# Antibody Fv variants against an XRE family transcriptional regulator

The target was an XRE family transcriptional regulator from Bacillota.

Target sequence: MYNNLEAEIARKKIKKPDIAEKIGRTYNTLNLKISGKYPFTYDEALIIHESFFPECDFKELFKKSDLKNVS

Starting Fv, numbered sequentially along each chain: VH: QVQLVQSGAEVKKPGASVKVSCKAFGYTFTGYSIHWVRQAPGQGLEWVGWIGGKTGWTNYAQKFQGRVTMTRDTSISTAYMELSRLRSDDTAVYYCARRAHKNSKWDIWGQGTMVTVSS VL: DIQMTQSPSSVSASVGDRVTIACRASESIDNYLNWYQQRPGKAPQLLIYAASNLQSGVPSRFSGSGSGTDFTLTINSLQPEDFATYYCQQGFDPPKTFGGGTKLEIK

In silico complex, binder last:
């Protein structure tokens, strides 16, 4: 779960379909990445940071809150 | 000033392939995605797929999976769509269009490329 | 896939009339709805984006409204140059589907 990314999306009122388009993914795939079920690639994270959140610290923006790899 | 210029009309036989180019002018190519849309004679608009300008990642409509390949060359600001195993119902005008990353704004369209598939 | 249903398929109207074209999405697309005008032999041209925003250079007699699943394009005081086919298109998620089109004929 990328809680800081979700918080910044909400704070800036950015729409997730615009993020998905920018990184070449579907809306559903983006939600799976944000939840931590699928990984962000380094390039995806860089594009999101550069395009939508250039004022945020990159490491903090993409900090995972918990490891959710176990069922 | 800002424009998309497509390659010229093509006439192909069934079973062949066609590659249409779409060259961008007047803007930073990697800042946008390129979408491909076709229109058969007398018919409506049909989305074929897109390619990300920076990433090169693609998404294709299901009916074209396995027959379409979209690529781009960022050094010459050009996107390409290749459609293989052509059949007569692929006869259409093929358009490229750019999408701004916000508001789904598709503001610039290419002039269209007529692809005719005939025996 | 998100299906876009556009109605009517054709309209005949007179100069000065008000024309309304409807578009319905099979599921919510928020405001990710574009309207295009296509003249014969030409590429589509953007009229309205994000359901209600007028594209630069488009006459103010064009307006769009709606959100979610139900959208309308309105042309107030129809002009002779408005003879064209109109398409709605969802930009929410691929495939980026189009409505079937509305052919507007000027009497």
């Amino acid at each position: 779960m990328y809680n800081n990314l979700e918080a910044e999306i909400a704070r800036k009122k950015i729409k997730k379909p615009d993020i998905a388009e920018k990184i070449g993914r579907t809306y559903n795939t983006l939600n799976l990445k944000i939840s931590g079920k699928y990984p962000f690639t380094y390039d995806e994270a860089l594009i999101i940071h550069e395009s939508f959140f250039p004022e945020c610290d990159f490491k903090e923006l993409f900090k995972k809150s918990d490891l959710k790899n176990v069922s | 000033q800002v424009q998309l210029v497509q390659s010229g009309a093509e006439v192909k036989k069934p079973g062949a392939s066609v590659k249409v180019s779409c060259k961008a002018f007047g803007y930073t190519f990697t800042g946008y995605s390129i979408h491909w849309v076709r229109q058969a004679p007398g018919q409506g608009l049909e989305w074929v797929g897109w390619i990300g300008g920076k990433t090169g990642w693609t998404n294709y409509a299901q009916k074209f999976q396995g027959r379409v390949t979209m690529t781009r060359d960022t050094s010459i600001s050009t996107a390409y769509m290749e459609l293989s195993r052509l059949r007569s119902d692929d006869t259409a005008v093929y358009y490229c269009a750019r999408r701004a990353h916000k508001n789904s704004k598709w503001d610039i369209w290419g002039q269209g490329t007529m692809v005719t598939v005939s025996s | 896939d998100i299906q876009m249903t556009q109605s009517p398929s054709s309209v005949s109207a007179s100069v000065g009339d008000r024309v309304t074209i409807a578009c319905r999405a099979s599921e919510s697309i928020d405001n990710y709805l574009n309207w295009y005008q296509q003249r014969p032999g030409k590429a589509p041209q953007l009229l309205i984006y994000a359901a209600s925003n007028l594209q630069s250079g488009v006459p103010s007699r064009f307006s769009g409204s709606g959100s979610g699943t139900d959208f309308t394009l309105t042309i107030n005081s129809l002009q002779p140059e408005d003879f064209a086919t109109y398409y709605c298109q969802q930009g929410f998620d691929p495939p980026k589907t189009f409505g079937g089109g509305t052919k507007l004929e000027i009497k």

All structures and binding effects described here were computed, not measured.

## Contacts along target residues 15–27

The first variant combined VH Y32E and H35R in CDR-H1. VH Tyr32 had no consistent target contact, while VH His35 hydrogen-bonded to target Glu21. On this prediction, the pair would make binding weaker, and neither was kept. No reliable complex emerged. Arginine may have been too long despite its complementary charge, but the two effects could not be separated.

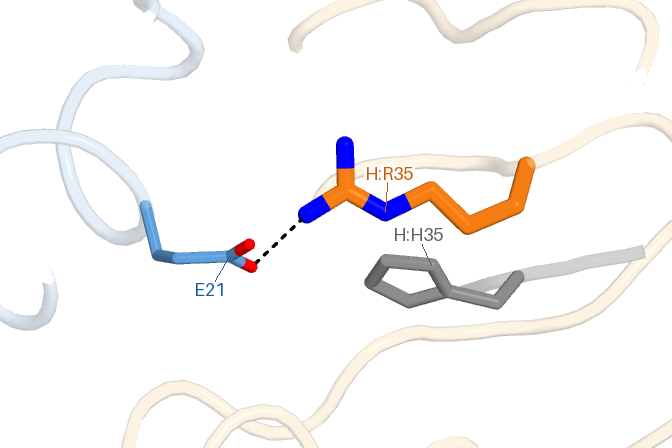
VH H35R beside target Glu21, with the old side chain gray, the new one orange and the target blue. The close-ups each come from a single predicted structure, whose polar contacts are dashed; the description keeps to bonds found in a majority of the models.

VL Y32T replaced a CDR-L1 tyrosine that lay against target Lys15, Pro17 and Asp18 and hydrogen-bonded to Asp18. The replacement was predicted to be unfavorable for binding. Its contacts were uncertain, but threonine was probably too short to cover the same surface.

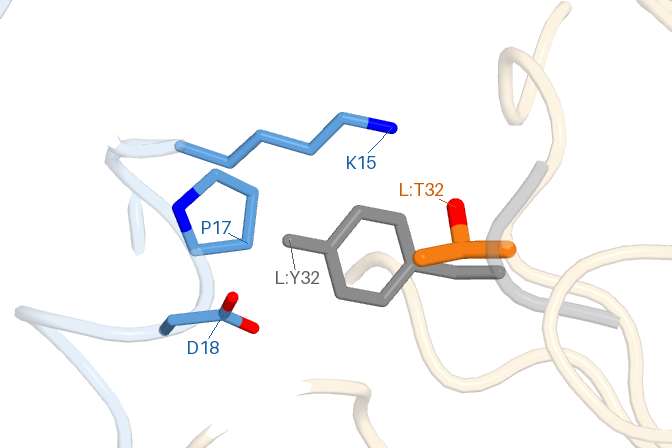
VL Y32T, laid onto the earlier pose, with target Lys15, Pro17 and Asp18.

In CDR-L3, VL D93N changed an aspartate that hydrogen-bonded to the backbone of target Tyr27. Predicted affinity fell relative to the working design, still the starting Fv. The variant could not be placed with confidence; a neutral amide may have accepted that hydrogen bond less well than the carboxylate.

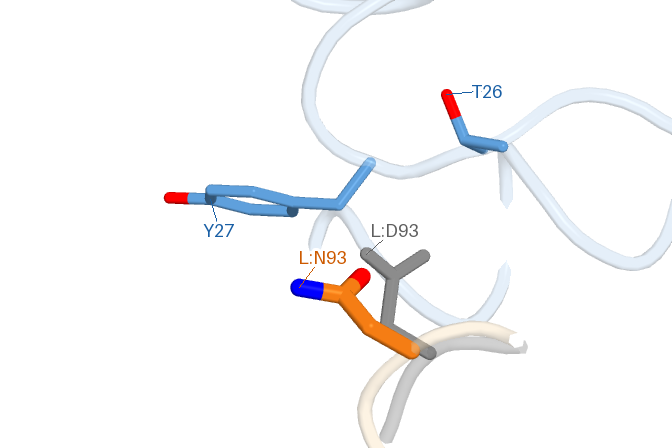
VL D93N, laid onto the earlier pose, with target Thr26 and Tyr27.

VH R99Y replaced a CDR-H3 arginine that formed salt bridges with target Asp18 and Glu21 and rested against the latter. As modelled, tyrosine would weaken binding. Its position was unresolved, though a rigid, uncharged ring plausibly suited this acidic patch poorly.

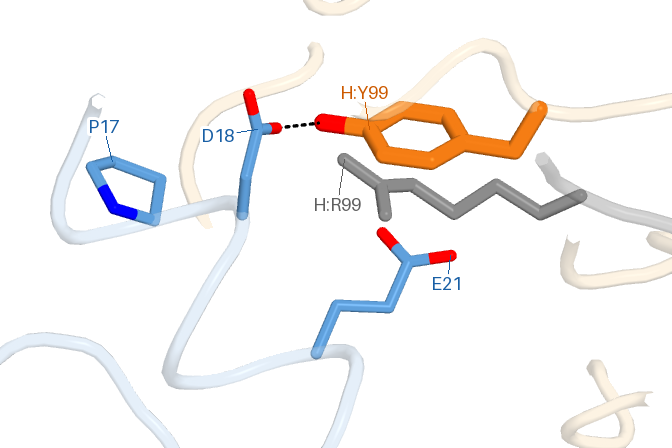
VH R99Y with target Pro17, Asp18 and Glu21.

VL Y32F removed only the hydroxyl from the tyrosine touching target Lys15, Pro17 and Asp18. It was computed to be unfavorable for binding and gave no dependable structure. Because the ring remained, the result suggested that the hydrogen bond to target Asp18 mattered in itself.

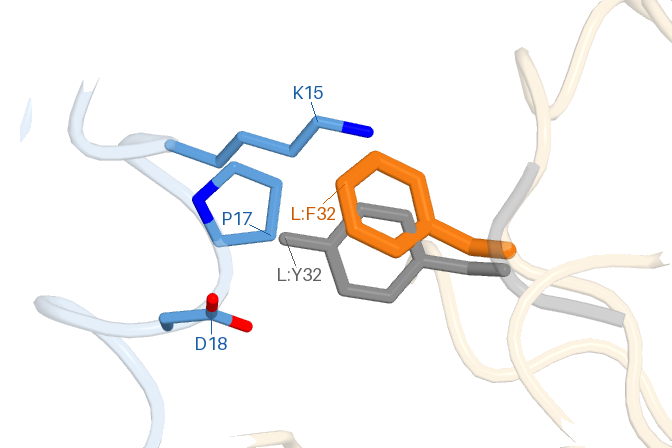
VL Y32F, laid onto the earlier pose, with target Lys15, Pro17 and Asp18.

VH N103Q lengthened a CDR-H3 residue that only grazed target Asp18. Predicted affinity stayed about level, and asparagine was retained. Glutamine made similarly marginal contact, so the extra methylene apparently changed little.

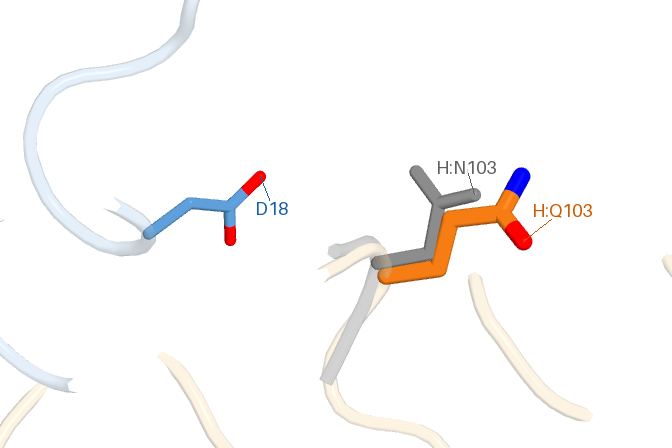
VH N103Q with target Asp18.

VH R99K exchanged the arginine bridging target Asp18 and Glu21 for another cation. On this prediction, lysine would make binding weaker. No clear binding geometry was obtained, but charge alone seemed insufficient: lysine's amine cannot reproduce the broad hydrogen-bonding edge of a guanidinium group.

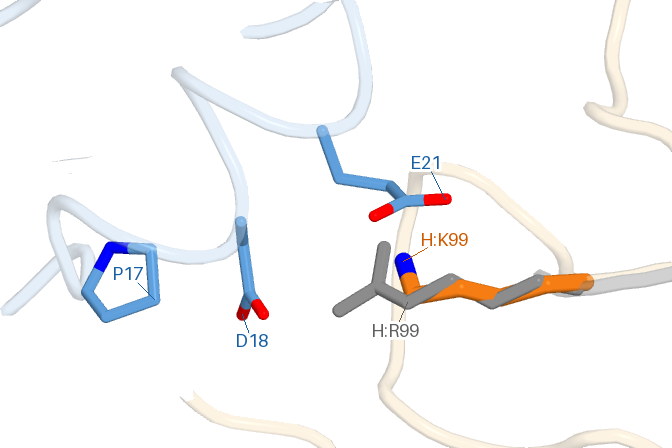
VH R99K, laid onto the earlier pose, with target Pro17, Asp18 and Glu21.

VL Y32H put a smaller, polar ring where tyrosine met target Lys15, Pro17 and Asp18. This was unfavorable for predicted binding, leaving the starting Fv as the working design. Histidine's contacts were undetermined. Taken with threonine and phenylalanine, it implied that the site needed both tyrosine's ring and the reach of its hydroxyl.

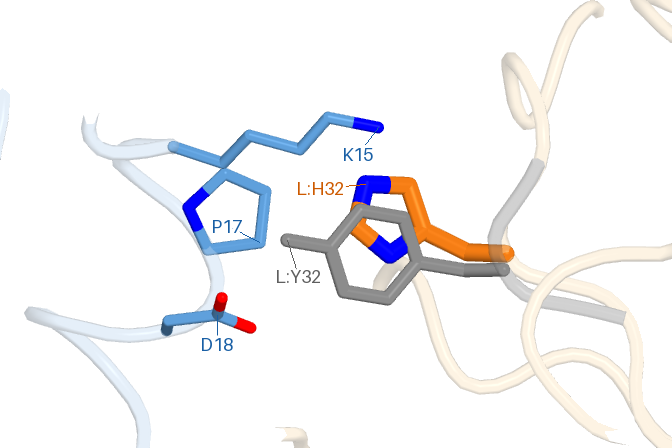
VL Y32H, laid onto the earlier pose, with target Lys15, Pro17 and Asp18.

## CDR-L3 and the target's Gly24–Thr26 loop

VL P94L replaced a proline that rested on target Thr26. Predicted affinity rose greatly, and this variant became the working design. VL Leu94 lay against target Gly24 and Arg25. Elsewhere, VH Asn59 gained a hydrogen bond to the backbone of target Gly24, and VL Asp93 gained packing against target Tyr27. Leucine's longer nonpolar side chain, perhaps with release of proline's backbone constraint, probably let the target loop seat more closely.

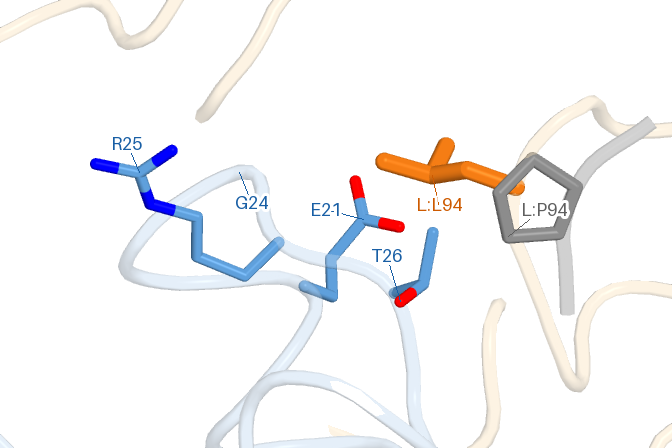
VL P94L with target Glu21, Gly24, Arg25 and Thr26.

VL L94N exchanged that leucine, in contact with target Gly24 and Arg25, for an amide of similar size. As computed, asparagine would make binding much weaker. The complex was poorly defined, but the comparison suggested that nonpolar character mattered beyond size or the mere absence of proline.

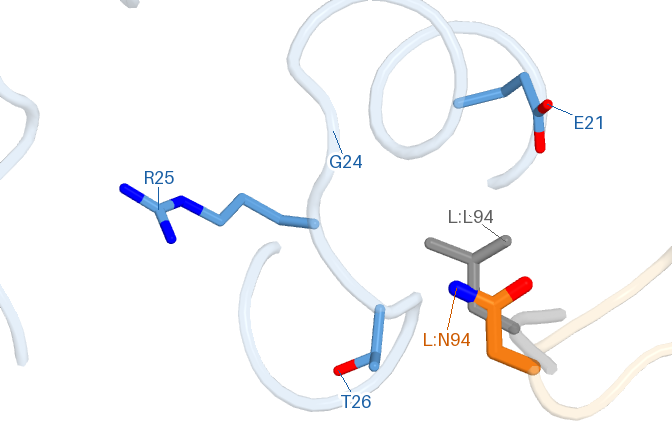
VL L94N with target Glu21, Gly24, Arg25 and Thr26.

VL L94D introduced a negative charge where leucine touched target Gly24 and Arg25. It was predicted to be strongly unfavorable for binding, so leucine stayed. No trustworthy arrangement was found. Any attraction to target Arg25 presumably failed to repay the lost packing and the cost of stripping water from a carboxylate.

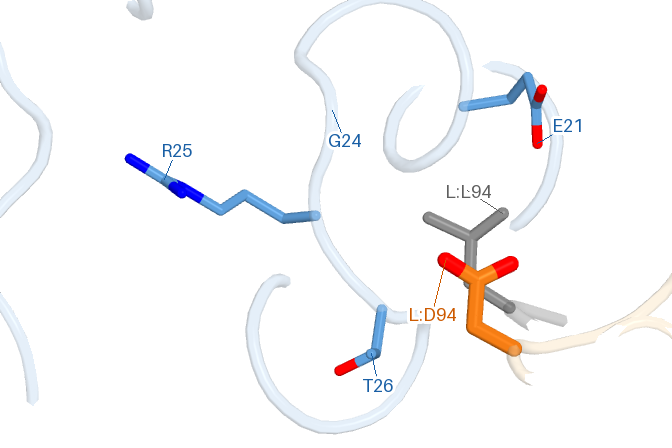
VL L94D with target Glu21, Gly24, Arg25 and Thr26.

## CDR-H3 and the target helices

VH R99S and H101I were made together. In the working design, VH Arg99 formed salt bridges with target Asp18 and Glu21, and VH His101 lay against target Ser51 and Phe52. Predicted affinity rose, and both replacements were carried forward.

VH Ser99 hydrogen-bonded to target Glu21, while VH Ile101 contacted target Asp18, Lys22 and Phe52. VH Trp50 gained contact with target Ile23, and VL Asp93 lost contact with target Thr26. A compact hydrogen-bond donor and added nonpolar packing may have outweighed the lost salt bridges, although neither replacement could be credited alone.

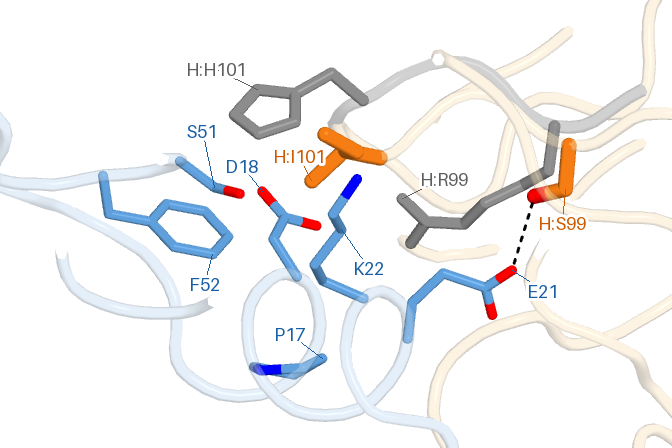
VH R99S and H101I with target Pro17, Asp18, Glu21, Lys22, Ser51 and Phe52.

VH S99K placed a positive charge where serine hydrogen-bonded to target Glu21. On this prediction, binding would be much weaker, and serine was kept. Lysine could not be reliably positioned. Having fared worse than both arginine and serine, it probably lacked the hydrogen-bonding geometry this site favored.

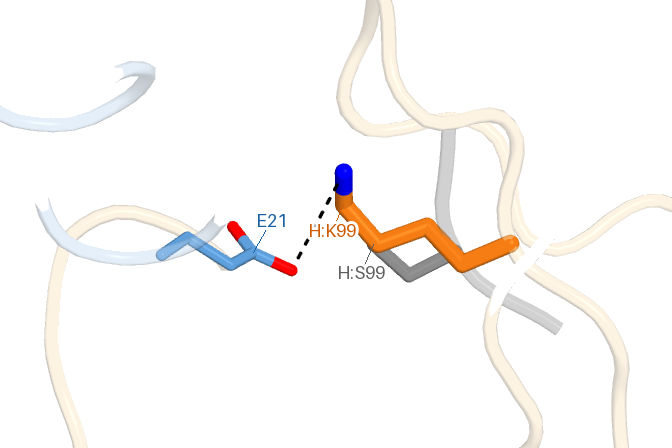
VH S99K with target Glu21.

## VL contacts around target Lys15, Pro17 and Tyr27

VL F92V was paired with VL L94N. The phenylalanine had touched target Pro17 and Tyr27, and the leucine target Gly24 and Arg25. The pair was computed to be highly unfavorable for binding and was dropped. No convincing complex formed in the model. Valine may have sacrificed aromatic packing, but L94N alone had already carried a large penalty, so the effect of F92V remained unknown.

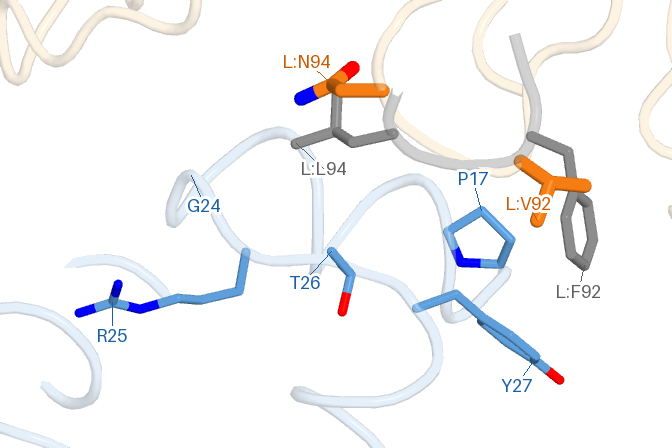
VL F92V and L94N with target Pro17, Gly24, Arg25, Thr26 and Tyr27.

VL N31D and D93T altered two hydrogen-bonding residues: the asparagine engaged target Lys15, while the aspartate engaged the backbone of target Tyr27 and also packed against that residue. Predicted affinity fell steeply, leaving the working design unchanged. The new contacts could not be assigned. Loss of the VL Asp93 carboxylate was a plausible cause, consistent with D93N, but N31D might also have contributed.

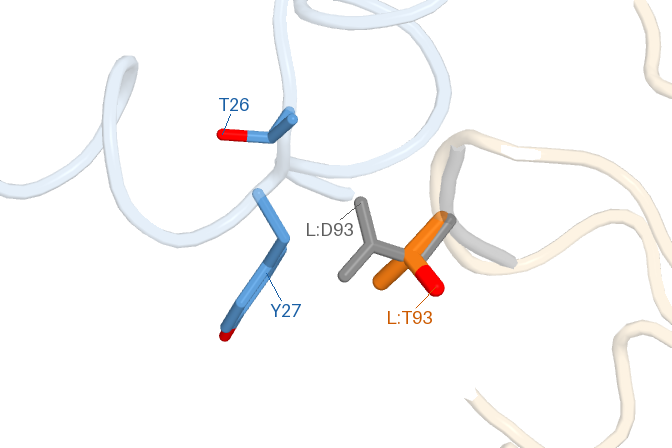
VL D93T, laid onto the earlier pose, with target Thr26 and Tyr27.

## CDR-H1 beside target Glu21 and Lys22

VH S33D replaced a serine that hydrogen-bonded to target Glu21. As modelled, aspartate would make binding stronger, and it joined the working design. VH Asp33 formed a salt bridge with target Lys22 instead. VH Trp50 gained packing against target Glu21 and Lys22, and VH Trp57 against target Ile47, while VH Ile101 lost its contact with target Lys22. The exchange probably helped because it paired a target charge while leaving target Glu21 with other partners.

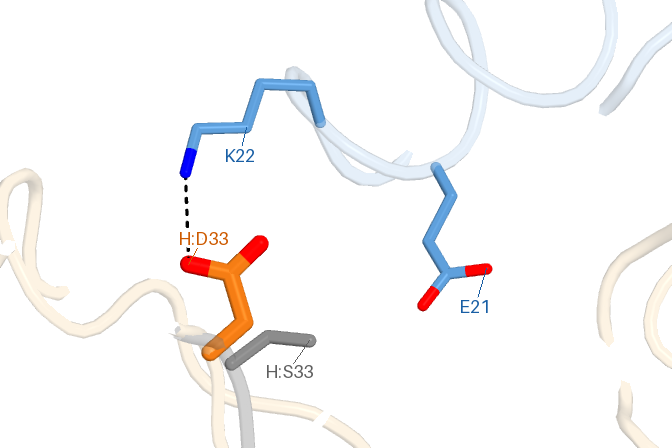
VH S33D with target Glu21 and Lys22.

## The interface as a whole

The best design carried VH S33D, R99S and H101I with VL P94L, and its predicted binding was far better than that of the starting Fv.

Final sequence: VH: QVQLVQSGAEVKKPGASVKVSCKAFGYTFTGYDIHWVRQAPGQGLEWVGWIGGKTGWTNYAQKFQGRVTMTRDTSISTAYMELSRLRSDDTAVYYCARSAIKNSKWDIWGQGTMVTVSS VL: DIQMTQSPSSVSASVGDRVTIACRASESIDNYLNWYQQRPGKAPQLLIYAASNLQSGVPSRFSGSGSGTDFTLTINSLQPEDFATYYCQQGFDLPKTFGGGTKLEIK

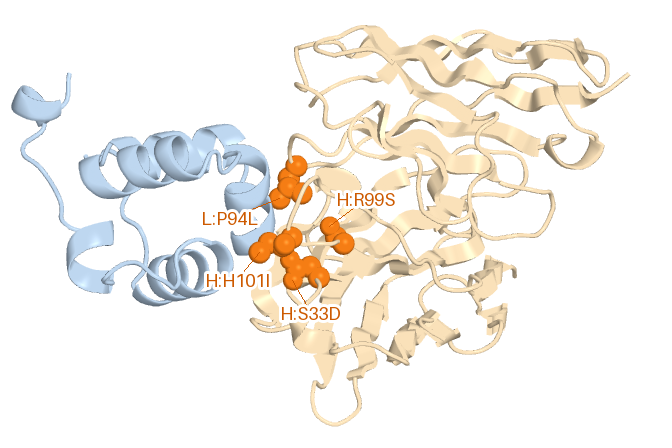
The final complex, with the target pale blue, the Fv pale orange and side chains that differ from the start as orange spheres.

The predictions favored closely fitted polar partners for the target's charged residues. Target Glu21 was served by VH His35, Ser99 and Ser104 and by VL Lys96, while target Lys22 was suited by a carboxylate at VH position 33. VL position 32 preferred tyrosine, with both ring and hydroxyl, and VL position 93 preferred aspartate against the backbone of target Tyr27.

They also favored nonpolar packing, most clearly from leucine at VL position 94 against target Gly24 and Arg25. VL Phe92 and VH Trp50, Trp57 and Ile101 supplied further packing, and VL Asp30 and VH Lys54 paired with target Lys15 and Glu50, respectively, although none of these was tested alone.

The choices to avoid, on these predictions, were asparagine or aspartate at VL position 94, lysine or tyrosine at VH position 99, partial mimics of VL Tyr32, and neutral substitutes for VL Asp93. Complementary charge appeared useful only where the side chain's shape also fitted.